The target was a DUF1993 domain-containing protein from Gammaproteobacteria.

Target sequence: MSLSFYEVSVGSYLRTLRAVGNILNRAEHHAAESDLDLEALVRYRLRDDMLPFSFQVISVWHHSMGTIRAMKAGLFEPPPRMSGMTFEKCKALIAEAISELESVSKEEINALADNPMVFRMGEREMPFTTNAFLTSFSIPNFYFHSATTYDVLRIHGVPLGKMDFLGALKVGA

Starting binder sequence: DDDDDDDREFYLVLRAQAKRLAKDGDEDAEKLADLIDEKIDDDDDDDDDDADSVFDFLEYLLNNHPDLKDEVIKLILNNL

Co-folded model of the target and the binder:
Amino acid sequence: MSLSFYEVSVGSYLRTLRAVGNILNRAEHHAAESDLDLEALVRYRLRDDMLPFSFQVISVWHHSMGTIRAMKAGLFEPPPRMSGMTFEKCKALIAEAISELESVSKEEINALADNPMVFRMGEREMPFTTNAFLTSFSIPNFYFHSATTYDVLRIHGVPLGKMDFLGALKVGA
Amino acid sequence: DDDDDDDREFYLVLRAQAKRLAKDGDEDAEKLADLIDEKIDDDDDDDDDDADSVFDFLEYLLNNHPDLKDEVIKLILNNL
Repeated sequence: MSLSFYEVSVGSYLRTLRAVGNILNRAEHHAAESDLDLEALVRYRLRDDMLPFSFQVISVWHHSMGTIRAMKAGLFEPPPRMSGMTFEKCKALIAEAISELESVSKEEINALADNPMVFRMGEREMPFTTNAFLTSFSIPNFYFHSATTYDVLRIHGVPLGKMDFLGALKVGA
Repeated sequence: DDDDDDDREFYLVLRAQAKRLAKDGDEDAEKLADLIDEKIDDDDDDDDDDADSVFDFLEYLLNNHPDLKDEVIKLILNNL
């Protein structure tokens, strides 16, 4: 029996979503003990051609929960505008993604693996199977933005190590 | 208002990306950077919160500047 589509998608997302939620909480605790300004952090950009920390978190949410919603609908679109982002809103997005993904049916998700879907940008559509969309677009982006979220917190002095990003290892499984 | 400042920052990021593409020899990216500059300088600041986003502007460019399709898609994908 091969790895199920649910395990590759929802399982993978939940593992790292929980890690991201935890490192956001640790950043908040660290800020209470330091001069770290969480709201300046929300707007921090690694480079002038990169979007701020808040968008990295939005992308974590969009490429996880947004992807699961898109698989059900057959349609993925760029994220909606979110203005007025705060650190608390960043935490809320991750918590929402965790809660929603914890509630989905394994049977429903497993049934979607070979379905067609599209990524739509205006009137242009890029066709995929859900499996191809997941493995070639959504998962790479999810980890890219999750890692960027982690690294920005590290640069700002939050006491994090690699195990905080990896989460619980399945030792002996 | 404050929303206008947030939108301006996002467009400045897009401009920086377009200029980086142009520096790498993509001449159509120079035209894209100019279109983004026009958006930034537009006195009409009603890129409002309704359903609009910076991606709506990029979508507009896909529809109205098909000669820049590859460059605009790069910016969209780069910011996803």

Nothing here rests on a binding measurement: every structure and every effect was predicted.

## Mutant 1

Predicted affinity improved after Asp45Ala, Asp48Val and Leu62Ile, and this mutant became the incumbent. Binder positions 45 and 48, in a loop, made no lasting contact with the target before or after. In helix 3, Leu62 had rested against the target's Met121 and Arg124, while Ile62 kept only Met121. Nearby, the binder's Glu59 reached target Pro78. Shedding charge from a very acidic loop may have helped, but we could not credit any single swap.

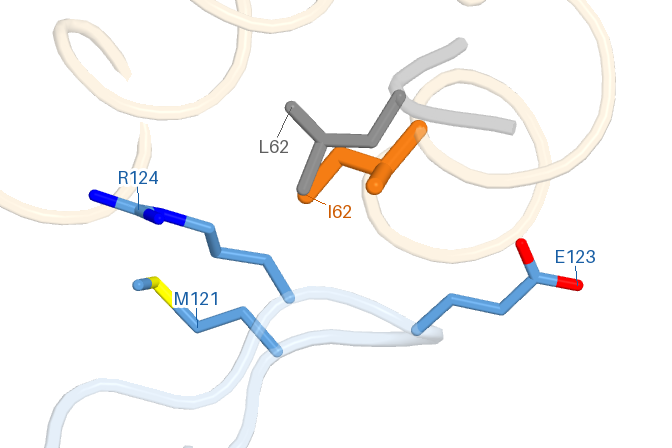
Leu62Ile beside target Met121, Glu123 and Arg124, with the old side chain gray, the new one orange and target residues blue. Here and below, any dashes link polar atoms that lie close in one sampled model; the description keeps to bonds found in a majority of the models.

## Mutant 2

After Asp52Phe and Glu59Ile, the modelled binder held the target more loosely than the incumbent did. Loop position 52 only grazed target Arg81 with either side chain. In helix 3, Glu59 had spanned target Pro78, Met121 and Gly122, but the shorter, branched isoleucine reached only Met121. That lost reach may have contributed, and we kept neither swap.

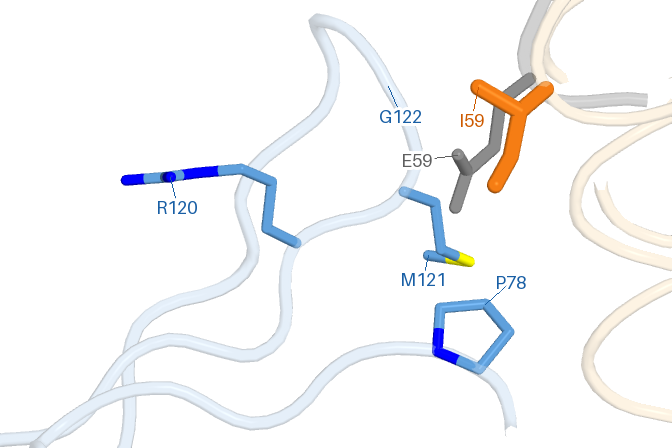
Glu59Ile near target Pro78, Arg120, Met121 and Gly122.

## Mutant 3

It seemed from the prediction that Ala51Val, Ser53Asp and Asn78Arg left affinity far lower, so the incumbent stayed. In the binder's loop, Ala51 had brushed target Arg81 and Ser53 had leaned on it, while Asn78 in helix 4 had no regular partner. An aspartate beside an arginine might sound attractive, but the mutant could not be placed reliably on the target, leaving us no new contacts to interpret.

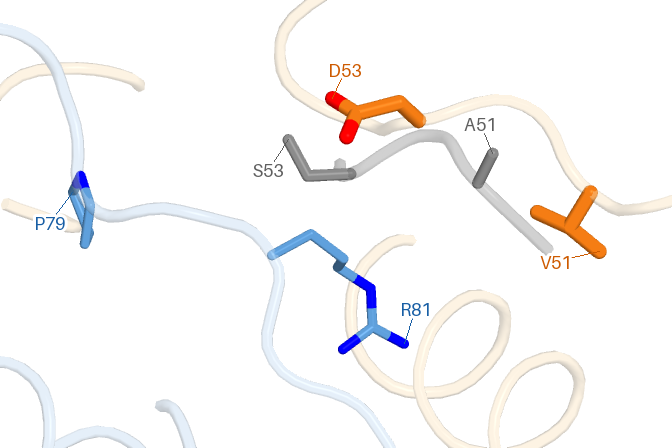
Ser53Asp and Ala51Val near target Pro79 and Arg81.

## Mutant 4

In silico, Ala16Met with Phe55Leu lowered affinity sharply, and both were dropped. Ala16, in helix 1, had sat against target Asp49. The binder's loop residue Phe55 had nestled against the target's own Phe55, Pro78 and Pro79, the kind of surface that suits a flat aromatic ring. No trustworthy complex emerged, so crowding by methionine and loss of the ring both remained possible causes.

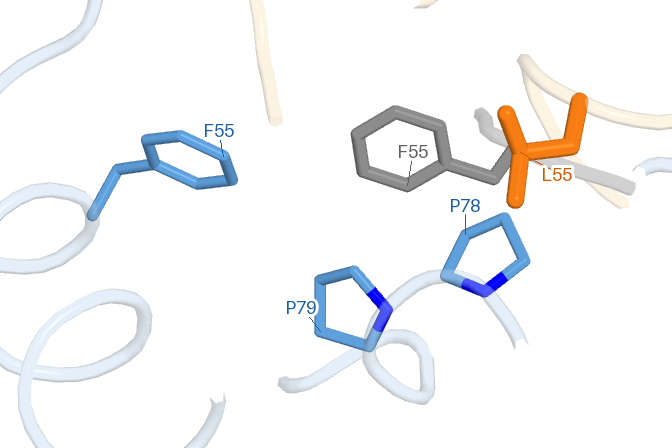
The binder's Phe55Leu beside target Phe55, Pro78 and Pro79.

## Mutant 5

Asp3Tyr, Asp6Glu and Asp7Phe, all in helix 1, produced predicted binding about equivalent to the incumbent's, and were not retained. Tyr3 gave up a hydrogen bond to the backbone of target Gly84 but lay against Arg81 and Ser83. The longer Glu6 bonded to that same backbone, which Asp6 had only skimmed. Phe7 lost the salt bridge to target Arg81 and found no replacement. Gains and losses may simply have cancelled.

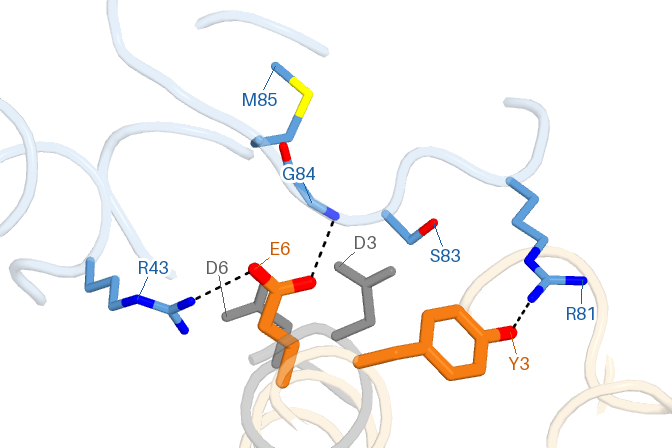
Asp3Tyr and Asp6Glu near target Arg43, Arg81, Ser83, Gly84 and Met85.

## Mutant 6

Predicted affinity was reduced after Asp49Leu in the binder, so the aspartate stayed. Neither side chain at this loop position engaged the target consistently, and the contacts did not explain the loss. It did tell us that removing an acid from this loop was not automatically helpful.

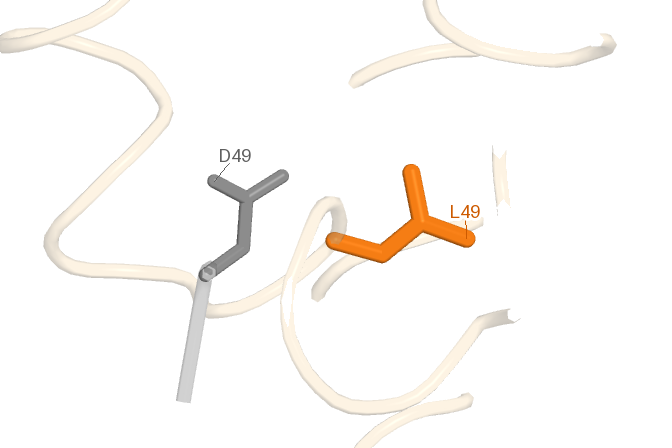
The binder's Asp49Leu, with the old binder laid onto the new pose and no target residue close enough to draw.

## Mutant 7

After Val13Phe, Glu59Asp and Ile73Val, the binder was expected to grip far more loosely than the incumbent, which we kept. All three positions had been in the interface. Val13 in helix 1 had fitted against target Arg45, Asp49, Met50 and Leu51; Glu59 against Pro78, Met121 and Gly122; and Ile73 in helix 4 against Met121 and Arg124. Enlarging the first and shortening the others could each have spoiled the fit, but the mutant's placement was too uncertain to tell.

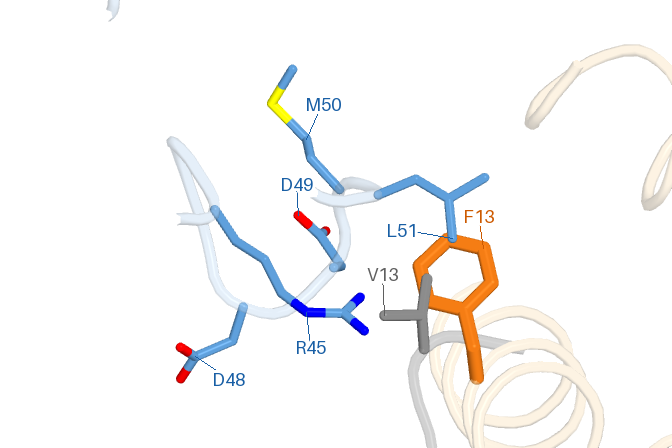
Val13Phe among target Arg45, Asp48, Asp49, Met50 and Leu51.

## Mutant 8

Val54Ala and Leu80Met appeared to leave predicted affinity higher, giving us a new incumbent. Loop position 54 had no persistent contact in either form. At the binder's C-terminus, Met80 preserved the backbone hydrogen bonds to target His63 and His145 and the packing with Pro78, Phe119 and Phe137. It lost Pro79 but added packing with His63 and Phe76. A long, flexible methionine plausibly suited this aromatic pocket, although the alanine may have shared the credit.

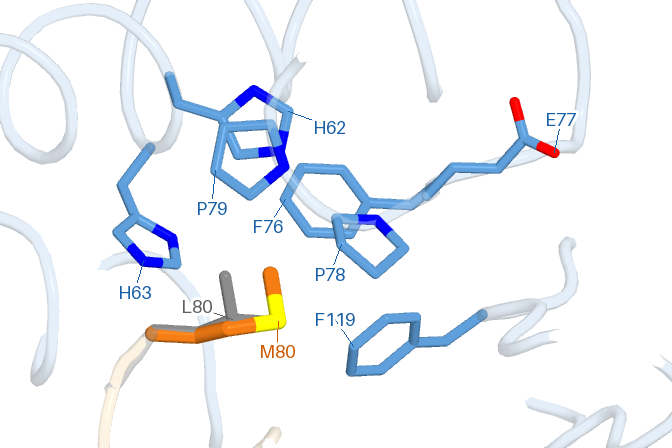
Leu80Met among target His62, His63, Phe76, Pro78, Pro79 and Phe119.

## Mutant 9

In silico, Asp43Gly left affinity essentially unaltered, and it was not carried forward. This binder loop position stayed out of the interface with either residue, so its charge and flexibility apparently mattered little.

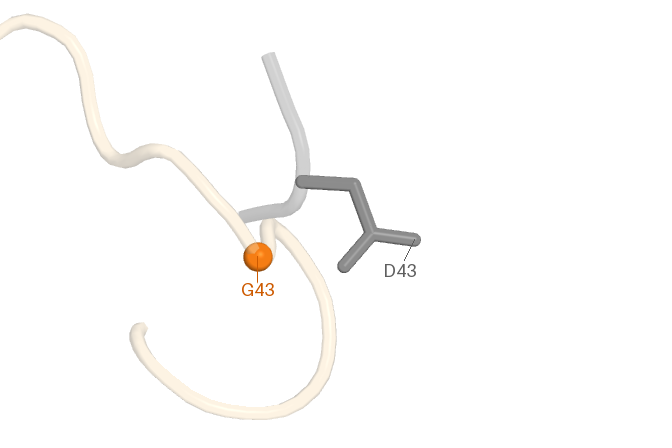
Asp43Gly, with no target residue near enough to be shown.

## Mutant 10

Compared with the incumbent, Ala16Ser, Phe55Trp and Leu77Val produced much looser predicted binding and were discarded. Ser16 still met target Asp49, as the alanine had. The bulkier Trp55 kept target Pro78 and Pro79 but lost the target's Phe55. In helix 4, Leu77 had reached target Phe119 and Phe137, and the shorter valine held neither. The lost aromatic contacts offered a likely explanation, one that a new salt bridge from binder Asp3 to target Arg81 did not offset.

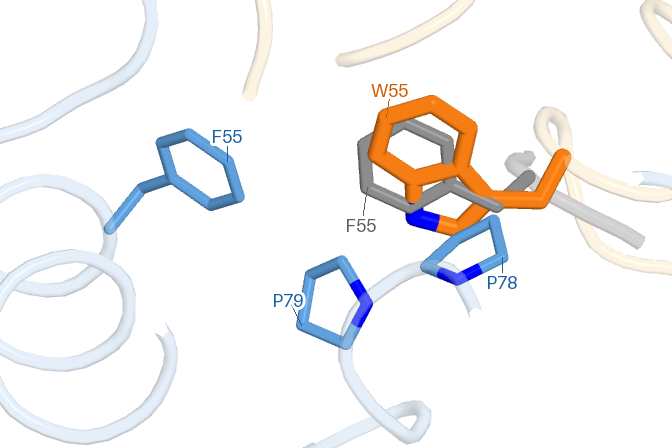
The binder's Phe55Trp against target Phe55, Pro78 and Pro79.

## Mutant 11

Predicted affinity fell steeply after Asp7Glu, Glu9Leu and Leu77Ala, leaving the incumbent in place. Glu7 maintained the salt bridge to target Arg81. Leu9, also in helix 1, touched target Arg45 and Pro52 but could not replace the glutamate's salt bridges to Arg43 and Arg45. Ala77, like the valine before it, lost target Phe119 and Phe137. Both shortenings hinted that position 77 needed leucine's reach, though neither was tested alone.

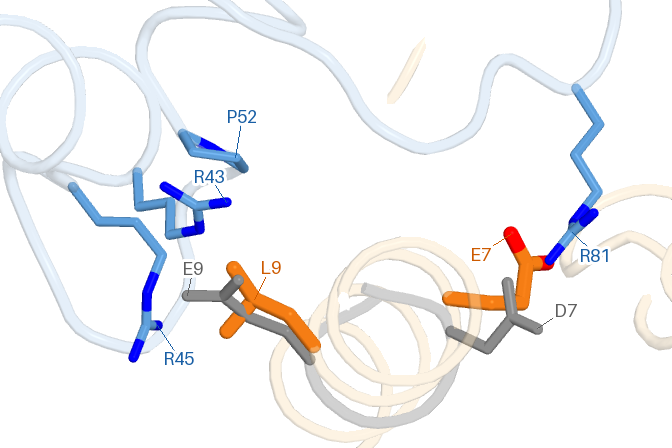
Glu9Leu and Asp7Glu with target Arg43, Arg45, Pro52 and Arg81.

## Mutant 12

After Asp5Leu, Val13Asn and Asp52Gln, the computed hold on the target was far weaker than the incumbent's, and we kept none of them. Asp5 in helix 1 had lacked a stable partner, while the backbone of Asp52 had by now formed a hydrogen bond to target Arg81. Asparagine put a polar amide where Val13 had lain against target Met50 and Leu51. That seemed a poor match, but without a dependable model of the complex it remained an inference.

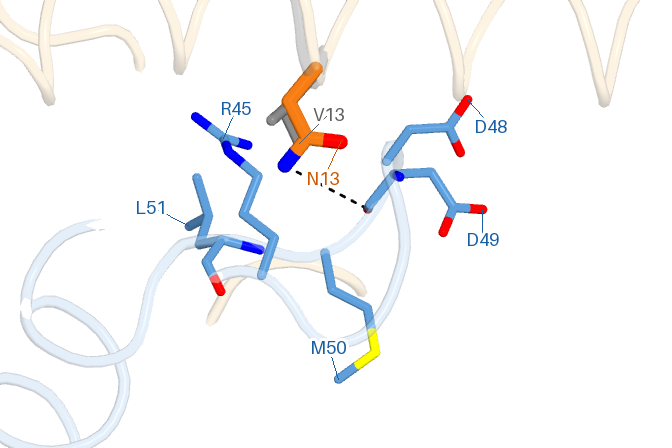
Val13Asn near target Arg45, Asp48, Asp49, Met50 and Leu51.

## Mutant 13

The prediction suggested that Asn79Leu left affinity higher, and it became the incumbent. Both residues, in helix 4, lay against target Leu51, but leucine offered a hydrophobic partner in place of an amide. The binder's loop also settled against the target, with backbone-to-backbone hydrogen bonds from Asp52 to Arg81 and from Ala54 to Pro79, while binder Asp3 and Asp6 lost bonds to target Ser83 and Gly84. Here one swap earned the credit, perhaps through both the better match and the shifted loop.

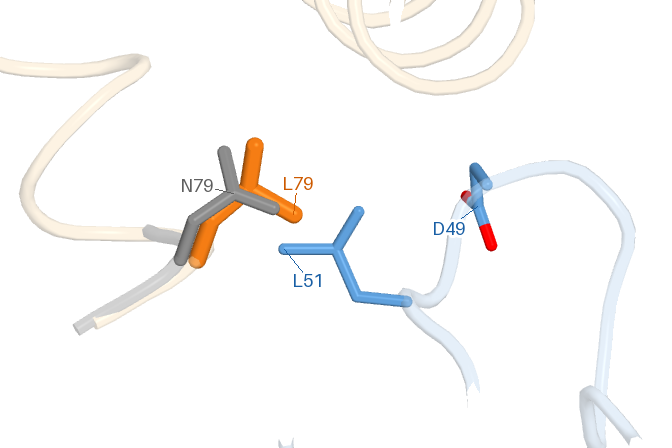
Asn79Leu beside target Asp49 and Leu51.

## Mutant 14

In silico, Val13Ala, Ser53Asp and Met80Leu cut affinity substantially, so the incumbent stood. Ala13 only just reached the target patch from Arg45 to Leu51 that valine had covered. Asp53 leaned on target Arg81, which serine had merely grazed in the incumbent, but the loop's backbone bonds to Arg81 and Pro79 disappeared. Leu80 kept the bonds to target His63 and His145 while losing Phe76. Any of these losses could have contributed.

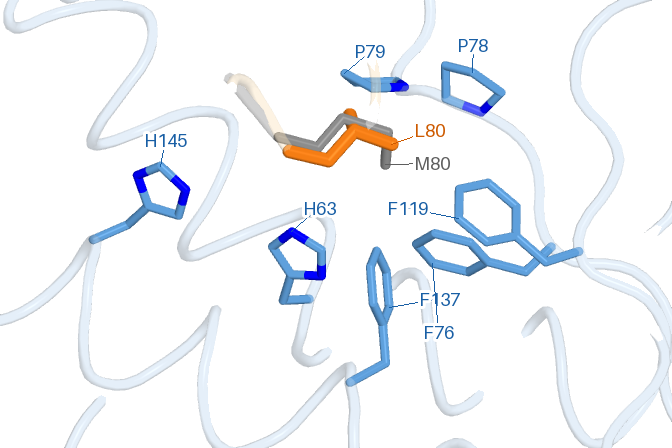
Met80Leu among target His63, Phe76, Pro78, Pro79, Phe119, Phe137 and His145.

## Mutant 15

Asp47Thr and Asp52Phe produced looser predicted binding than the incumbent and were set aside. Loop position 47 stayed clear of the target either way. Phe52 lost the aspartate's backbone bond to target Arg81, and binder Ala54 came away from target Pro79. Since a side chain does not make such bonds itself, we inferred that the swaps had changed how the loop lay.

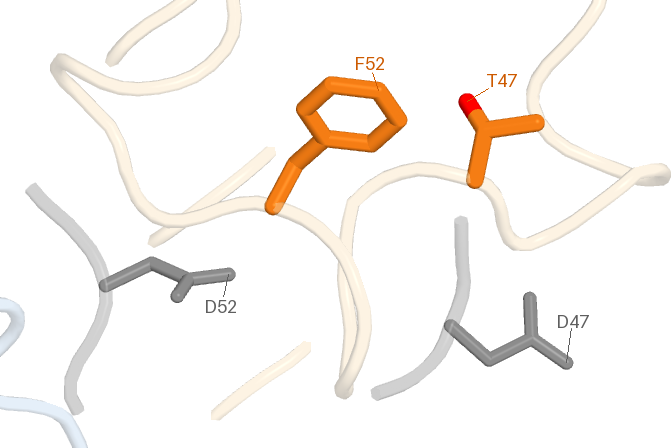
Asp52Phe and Asp47Thr, with the old binder laid onto the new pose and no target residue within drawing range.

## Mutant 16

Predicted affinity was greatly reduced after Asp52Phe and Phe55Ile, and neither was adopted. Again the loop lost its backbone bonds to target Arg81 and Pro79, and binder Glu59 lost its bond to target Gly122. Ile55 retained target Phe55 and Pro79 and even added Pro78. Merely touching those neighbours was apparently not enough, though we could not separate the loss of the ring from the change at position 52.

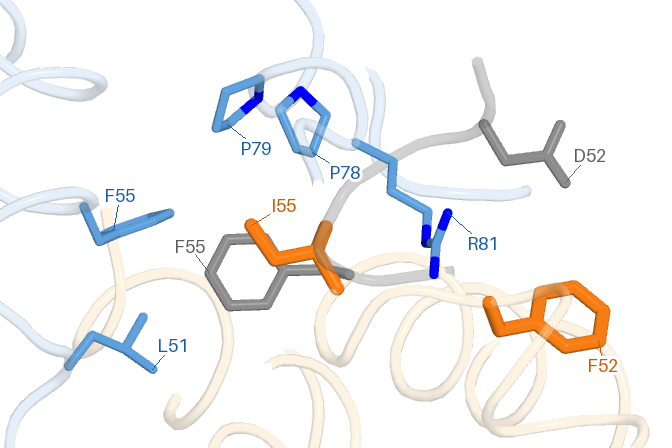
The binder's Phe55Ile and Asp52Phe near target Leu51, Phe55, Pro78, Pro79 and Arg81.

## What the predictions favored

The best design was mutant 13, carrying Asp45Ala, Asp48Val, Val54Ala, Leu62Ile, Asn79Leu and Leu80Met. Its interface was modelled with confidence, and its predicted binding was far better than the starting binder's.

Final binder sequence: DDDDDDDREFYLVLRAQAKRLAKDGDEDAEKLADLIDEKIDDDDADDVDDADSAFDFLEYLINNHPDLKDEVIKLILNLM

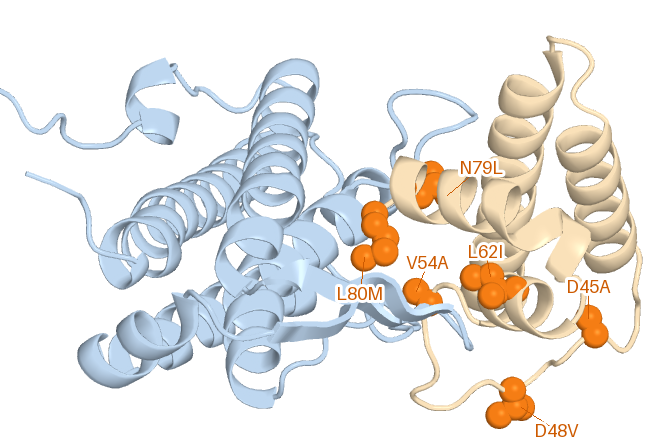
The whole final complex, with the target pale blue, the binder pale orange and side chains that differ from the start as orange spheres.

The predictions favored hydrophobic side chains of the right size at the binder's C-terminal end: Leu77 against target Phe119 and Phe137, Leu79 against Leu51, and Met80 in the aromatic pocket, its backbone bonded to His63 and His145. Binder Ile62, Ile73 and Ile76 covered target Met121, with the long Glu59 reaching Gly122. In helix 1, the medium-sized Val13 suited the patch around target Met50 and Leu51, while Asp7 and Arg20 paired with the opposite charges of target Arg81 and Asp49. In the loop, the favored arrangement was Phe55 against target Phe55 and Pro79, with Asp52 and Ala54 bonding backbone to backbone.

The predictions argued against resizing Val13 or making it polar, shortening Leu77 or Glu59, and replacing Ala16, Asp52, Ser53 or Phe55, although all those swaps came in combinations. Only Asn79Leu was favored on its own, and only Asp49Leu was disfavored on its own, a warning that even binder residues outside the interface could not all be changed freely.